# Shaping a minibinder for a hemerythrin-like protein

The binder covers a mostly helical surface of its target, a hemerythrin-like domain-containing protein from Sordariomycetes. Aromatic and aliphatic side chains mingle there with histidines and a few charged residues.

Target sequence: MSDSAAEEPQAAATAAQPTGQAAPAQPELPPLTPAEFKIYNHMAEKMEYFHNYFRHEWTLLHDAATSGRRPRNMTLKQFLEAGLEFARHLTGHHNIEEVHVFPMLAERMPEFRGGRAELLRQHKEIHKGLDVFEAYLHSCLNRETELELGVLREKMDGWGAVLWTHLDQEVATLGAENMRRYWTKEEMGRMRM

Starting minibinder, 63 residues: MEEILSRLSEEDKKILDSIRDTIGAAWLLEMVFPDDPDFLKIKAEYMPDGNFEELVEYLRKFR

Backbone model:
Amino acid sequence: MSDSAAEEPQAAATAAQPTGQAAPAQPELPPLTPAEFKIYNHMAEKMEYFHNYFRHEWTLLHDAATSGRRPRNMTLKQFLEAGLEFARHLTGHHNIEEVHVFPMLAERMPEFRGGRAELLRQHKEIHKGLDVFEAYLHSCLNRETELELGVLREKMDGWGAVLWTHLDQEVATLGAENMRRYWTKEEMGRMRM
Amino acid sequence: MEEILSRLSEEDKKILDSIRDTIGAAWLLEMVFPDDPDFLKIKAEYMPDGNFEELVEYLRKFR
Repeated sequence: MSDSAAEEPQAAATAAQPTGQAAPAQPELPPLTPAEFKIYNHMAEKMEYFHNYFRHEWTLLHDAATSGRRPRNMTLKQFLEAGLEFARHLTGHHNIEEVHVFPMLAERMPEFRGGRAELLRQHKEIHKGLDVFEAYLHSCLNRETELELGVLREKMDGWGAVLWTHLDQEVATLGAENMRRYWTKEEMGRMRM
Repeated sequence: MEEILSRLSEEDKKILDSIRDTIGAAWLLEMVFPDDPDFLKIKAEYMPDGNFEELVEYLRKFR
């Protein structure tokens, strides 16, 4: 079987299309068995596990910002600190990816190479918005301004669409049908190490 | 654990410091030390069911 295709493979388990440039067109590969699928899909599943934390954290903050009501079980300080922890967690997650994950994948996957890596472009867009979001929360925590949940919503909505797209597209790019194009089962097993 | 953490690069120490209270800390250690026998013992003790929260609580002791 040739390891090349012109169009993005369709992973049955993902909602978003993989990002980046697909390999040249080739005959369709045989279906993965359930055992093979689990091997080839393990990075996507692990990434989705972390991405669900970000979806939860985003939603807690955004629901408050949209409704105009902080969660009843949180003080103002707890709410502001939750937002700042979300920002640190997301930034750190992206730093781990850029230092340890994406360089490894870039050895074979054009999706992760150079200035054409869409996932890296999305990281930069997200971090620009995240910086503004963090600065606002710090100014509230330092009592330089009062928290206005409408302003918080504005500070989230400017980058929220890119974030939610990124959370889906990264998982799709790491999906089993795309990964099998570049890596053997043995190589995939070593990535879990 | 202190010995394991001392083997992190300066870059990874900075990442860990920013995310120590999150499940990202556990992920960083898995990425850097996947086959380290000392880390694997800690994983077996604090992540027997793959639950990152127990490992994160343990890591807080080394702040």

The binder makes contact mainly through helices 2 and 3, with its Trp27 lying against target Met47, Phe50, His93, Ile96, Glu97 and Val101. Every structure and binding outcome here comes from prediction, not measurement. Each step changes the parent, meaning the best binder so far.

## Step 1

Problem: Does Ile19→Val/Met31→Leu weaken or strengthen the binder's grip?

Solution: It strengthens the predicted grip. In binder helix 2, Ile19 only grazes the target, whereas Val19 rests against target Gly92 and Ile96. In helix 3, Leu31 keeps methionine's contacts with target His100 and Val101. Binder Ile15 also reaches target Val99. The nonpolar surfaces may fit more closely, though neither change can take the credit alone. Both carry forward.

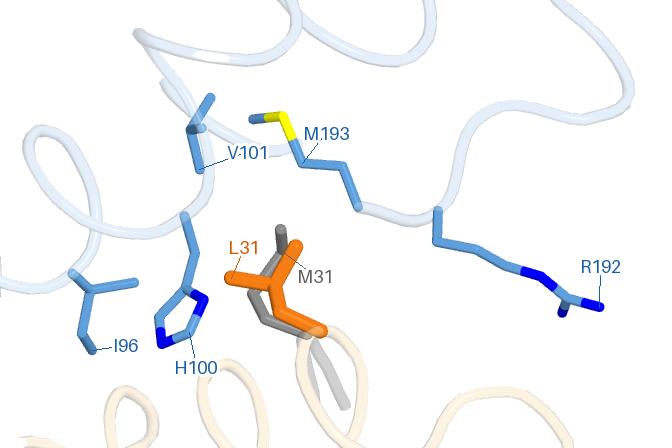
Met31→Leu beside target His100 and Val101, with the old side chain gray, the new one orange and target residues blue. Dashes in these pictures mark polar contacts in a single prediction; the description keeps to bonds found in a majority of the models.

## Step 2

Problem: Can I order Asp12→Gln without worrying about losing binding?

Solution: No, binding is predicted to drop. Asp12, in binder helix 2, hydrogen-bonds to target His100. Glutamine still touches that histidine but loses the bond, and binder Val32 loses its contact with the same ring. A short, negatively charged acceptor probably suits this histidine better. The parent stays.

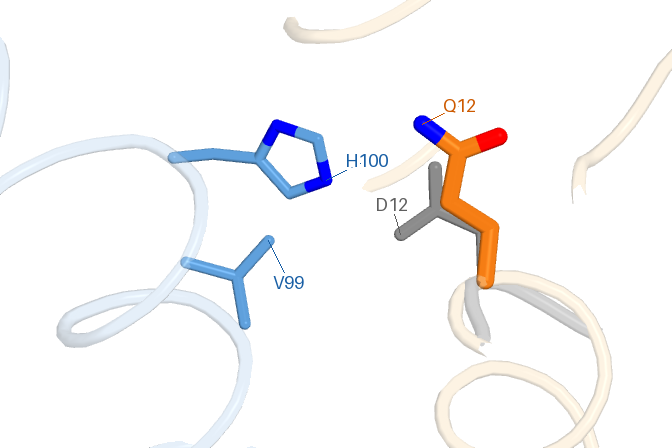
Asp12→Gln near target Val99 and His100.

## Step 3

Problem: What does Ile15→Gln/Ser18→Glu do to affinity?

Solution: It lowers predicted affinity. In binder helix 2, position 15 trades packing against target Asn95, Ile96 and Val99 for hydrogen bonds to target His100 and the Asn95 backbone. Position 18 swaps a backbone hydrogen bond with target Arg88 for a bond to target Asn95. Binder Glu11, Asp12 and Val32 also lose packing. The new bonds apparently cannot repay these losses, and neither change is kept.

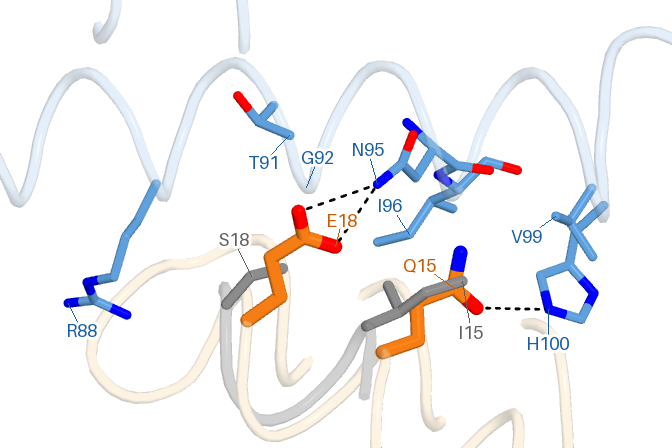
Ile15→Gln/Ser18→Glu among target Arg88, Asn95, Ile96, Val99 and His100.

## Step 4

Problem: Would the binder bind better or worse after Ile23→Val/Leu31→His?

Solution: Far worse, the prediction says. In the parent's helix 3, Ile23 lies against target Tyr49 and Phe50, and Leu31 against target His100 and Val101. The variant cannot be placed reliably, so its contacts are unknown. Shortening one nonpolar side chain or making the other polar could each contribute. Both changes are dropped.

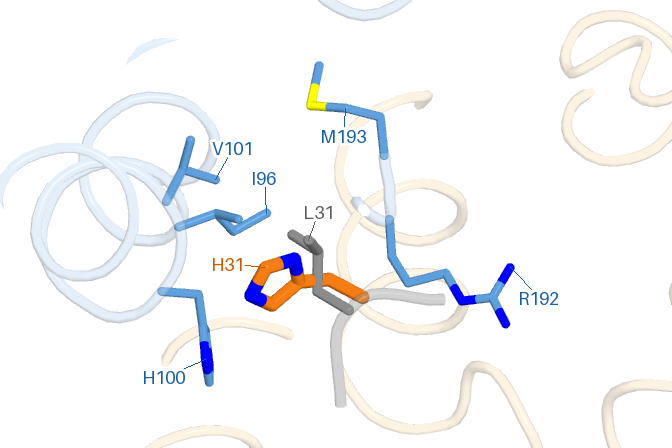
Leu31→His near target Ile96, His100 and Val101.

## Step 5

Problem: Can the Glu11→Gln/Ile15→Phe variant out-bind the parent?

Solution: No, it is predicted to fall short. Both positions in binder helix 2 keep their partners: target Val99 for position 11, and target Asn95, Ile96 and Val99 for position 15. The contacts therefore leave the loss unexplained, although the bulky ring may fit less comfortably. The parent stands.

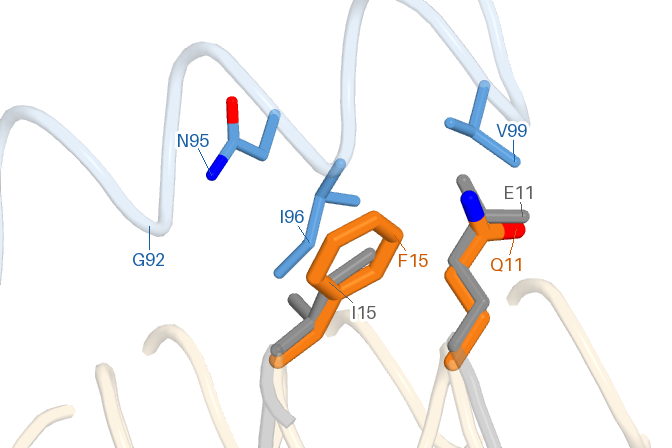
Glu11→Gln/Ile15→Phe beside target Asn95, Ile96 and Val99.

## Step 6

Problem: Would one expect the Ile23→Pro variant to bind less well than the parent?

Solution: Yes, weaker binding is expected. Binder Ile23 sits against target Tyr49 and Phe50, while proline merely brushes target Phe50 and Tyr53. Some packing around target His100 and Val101 also disappears. Proline constrains the backbone, so it may shift helix 3 as well as covering the aromatic rings poorly. Isoleucine stays.

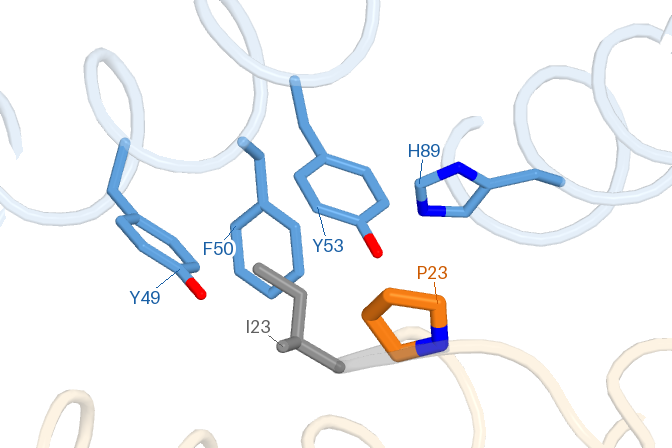
Ile23→Pro beside target Tyr49, Phe50 and Tyr53.

## Step 7

Problem: Does Phe52→Ser loosen or tighten the hold on the target?

Solution: It tightens the modelled hold. In the parent, Phe52 of helix 5 touches target Lys46, whereas serine has no consistent target partner. The contacts do not explain the gain, though removing a large ring might let the main interface settle better. Ser52 carries forward.

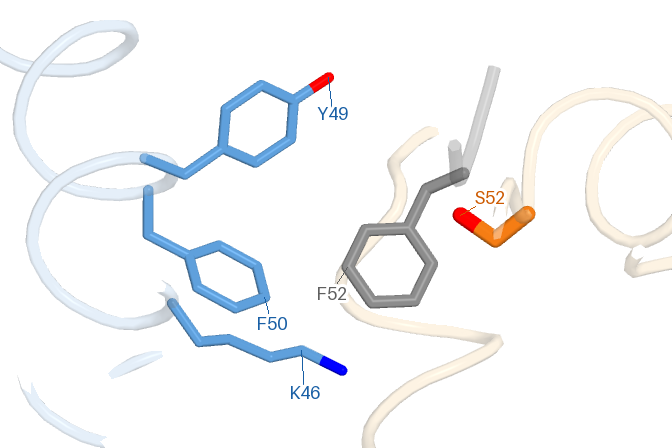
Phe52→Ser with target Lys46, Tyr49 and Phe50.

## Step 8

Problem: Can I order Gly24→Asp and expect to keep binding?

Solution: Yes, binding is predicted to improve. Gly24, in binder helix 3, scarcely reaches target Phe50 and Ile96. Aspartate nestles against target Phe50, His89 and His93 and hydrogen-bonds to both histidines. Binder Thr22 gains a bond to target His89, while binder Ser18 loses its backbone bond to target Arg88. The carboxylate plausibly fills spare room while giving the histidines a polar partner. This variant becomes the parent.

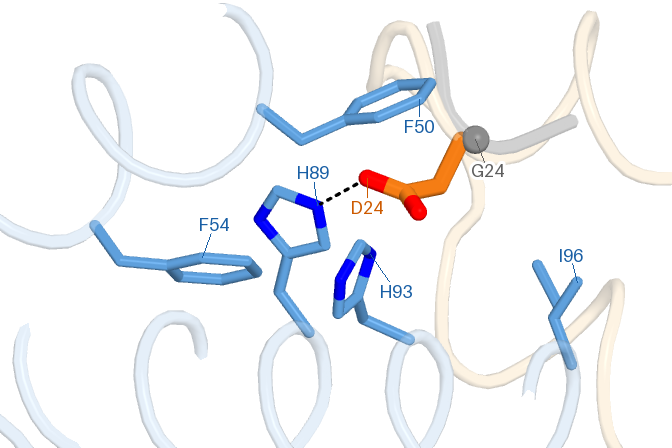
Gly24→Asp among target Phe50, His89 and His93.

## Step 9

Problem: What happens to affinity with Asp12→Leu?

Solution: Predicted affinity falls steeply. Binder Asp12 touches and hydrogen-bonds to target His100, and leucine's side chain cannot form that bond. The variant has no trustworthy placement from which to read new contacts. Together with the glutamine result, this suggests that the bond helps anchor helix 2. Aspartate stays.

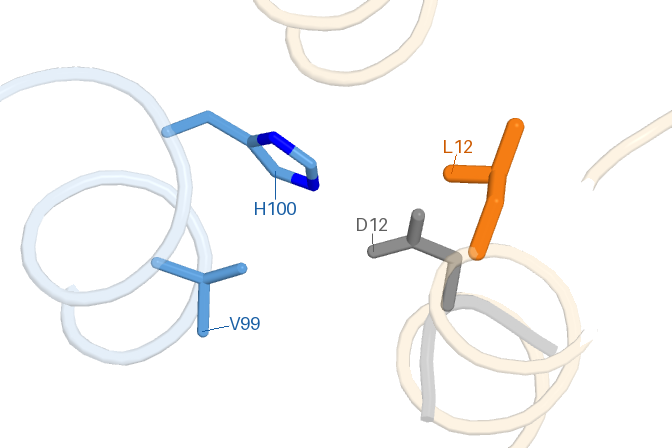
Asp12→Leu, laid onto the parent's pose, near target Val99 and His100.

## Step 10

Problem: Would binding be better or worse after Asp35→Gln?

Solution: Neither, as computed binding is similar. Asp35, in a binder loop, forms a salt bridge with target Arg192, while glutamine makes no lasting contact. Binder Ile23 gains contact with target Tyr53. A bridge between two loops may be worth little, or the added packing may offset its loss. The parent is retained.

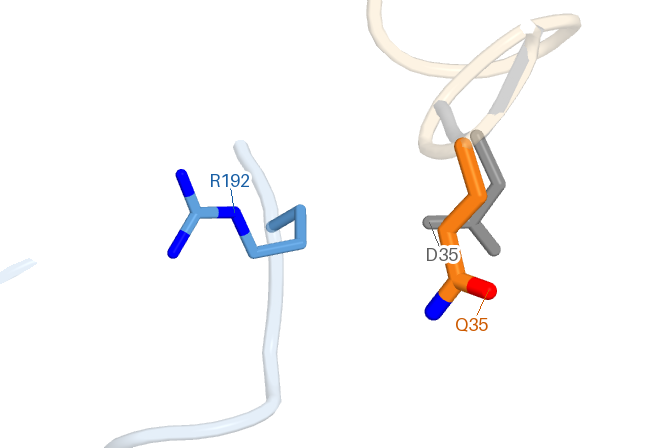
Asp35→Gln with target Arg192.

## Step 11

Problem: Can the Leu28→Ser variant bind more tightly than the parent?

Solution: No, its predicted binding is weaker. Both side chains touch target Ile96 from binder helix 3. Elsewhere, the binder gains contacts with target Arg88 and Tyr53, but its Asp12 loses packing against target His100. Small, polar serine probably covers the nonpolar isoleucine less well. Leucine stays.

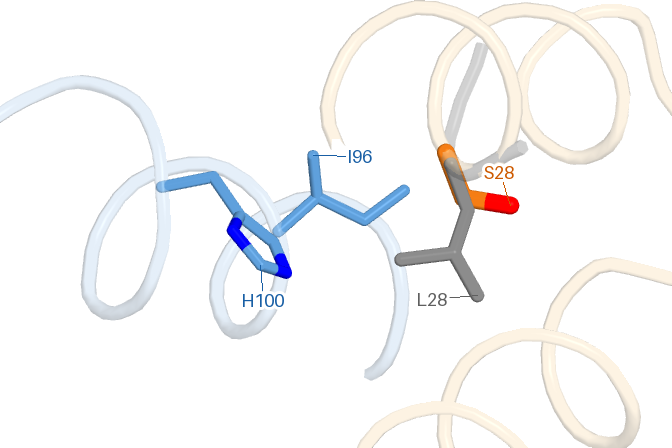
Leu28→Ser beside target Ile96 and His100.

## Step 12

Problem: Would one anticipate weaker binding from Glu30→Lys?

Solution: No, comparable binding is predicted. Glu30, in binder helix 3, forms a salt bridge with target Lys46. Lysine puts a like charge there instead, but hydrogen-bonds to the backbone of target Met193, and binder Leu31 picks up target Arg192. Gains and losses may cancel. The change is not kept.

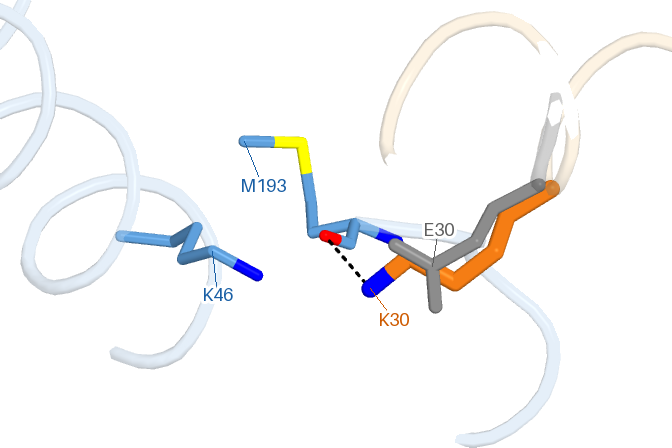
Glu30→Lys near target Lys46 and Met193.

## Step 13

Problem: Does Ile23→Met weaken or strengthen the grip?

Solution: Neither, the predicted grip is essentially unchanged. Like isoleucine, methionine reaches from binder helix 3 to target Tyr49 and Phe50. These rings seem to accept either nonpolar shape, provided it extends far enough to cover them. The parent keeps Ile23.

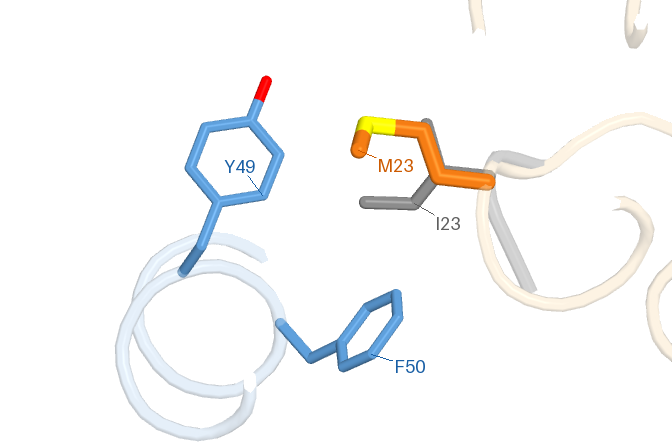
Ile23→Met beside target Tyr49 and Phe50.

## Step 14

Problem: Can I order Leu31→Tyr without sacrificing binding?

Solution: No, binding is expected to drop. In binder helix 3, tyrosine keeps leucine's contacts with target His100 and Val101, reaches target Arg192, and adds backbone hydrogen bonds involving target His100 and Arg192. However, binder Val32 loses target His100, and binder Asp21 comes near the like-charged target Glu85. Accommodating the larger ring may cost more than its bonds return. Leucine stays.

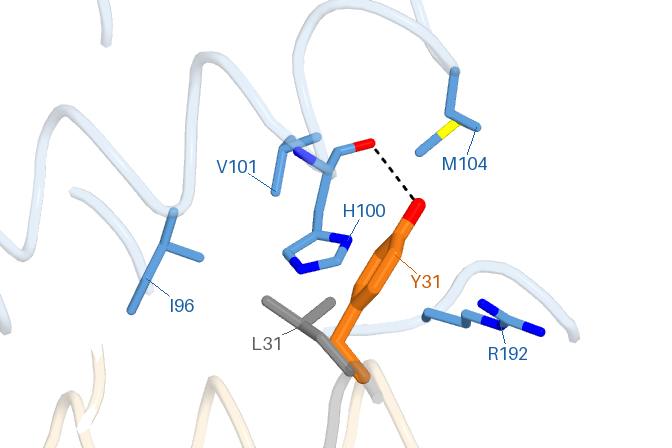
Leu31→Tyr among target His100, Val101 and Arg192.

## Step 15

Problem: What does Glu11→Gln alone do to affinity?

Solution: It leaves predicted affinity about the same. Either side chain touches target Val99 from binder helix 2, so the charge seems dispensable. This points to Ile15→Phe as the likelier cause of the loss in step 5, although the parent differs. Glu11 stays.

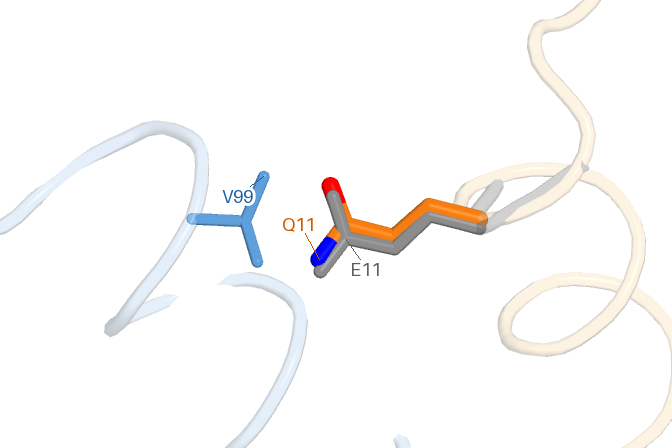
Glu11→Gln beside target Val99.

## What this target wants

The best design carries Ile19→Val/Gly24→Asp/Met31→Leu/Phe52→Ser and is predicted to bind far better than the start.

Final sequence: MEEILSRLSEEDKKILDSVRDTIDAAWLLELVFPDDPDFLKIKAEYMPDGNSEELVEYLRKFR

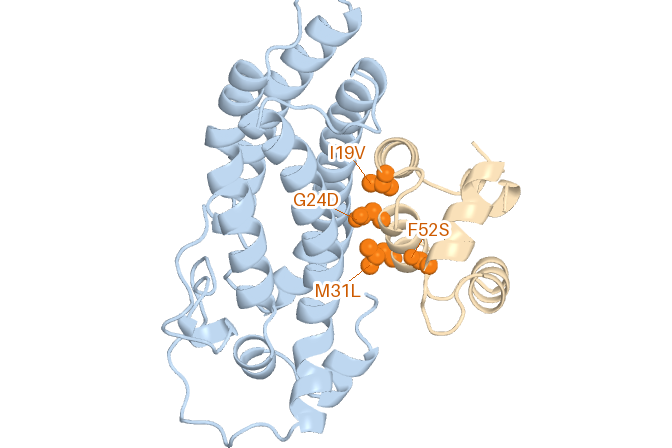
The final complex, with the target pale blue, the binder pale orange and side chains that differ from the start as orange spheres.

The predictions favor short acidic side chains facing the target's histidines: binder Asp12 at target His100, and binder Asp24 at target His89 and His93.

Around these, they favor nonpolar packing: binder Ile15 and Leu28 against target Ile96, isoleucine or methionine at binder position 23 against target Tyr49 and Phe50, and binder Val19 and Leu31, whose benefit is seen only as a pair. Binder Trp27 spans the middle of the modelled site, though no step tests it. Serine is preferred to phenylalanine at binder position 52, while the charges at 11, 30 and 35 appear negotiable.

The predictions argue against replacing the binder's Asp12, and against proline at 23, serine at 28, tyrosine at 31 and probably glutamine or phenylalanine at 15. On this surface, extra hydrogen bonds look most useful when they leave the existing packing intact.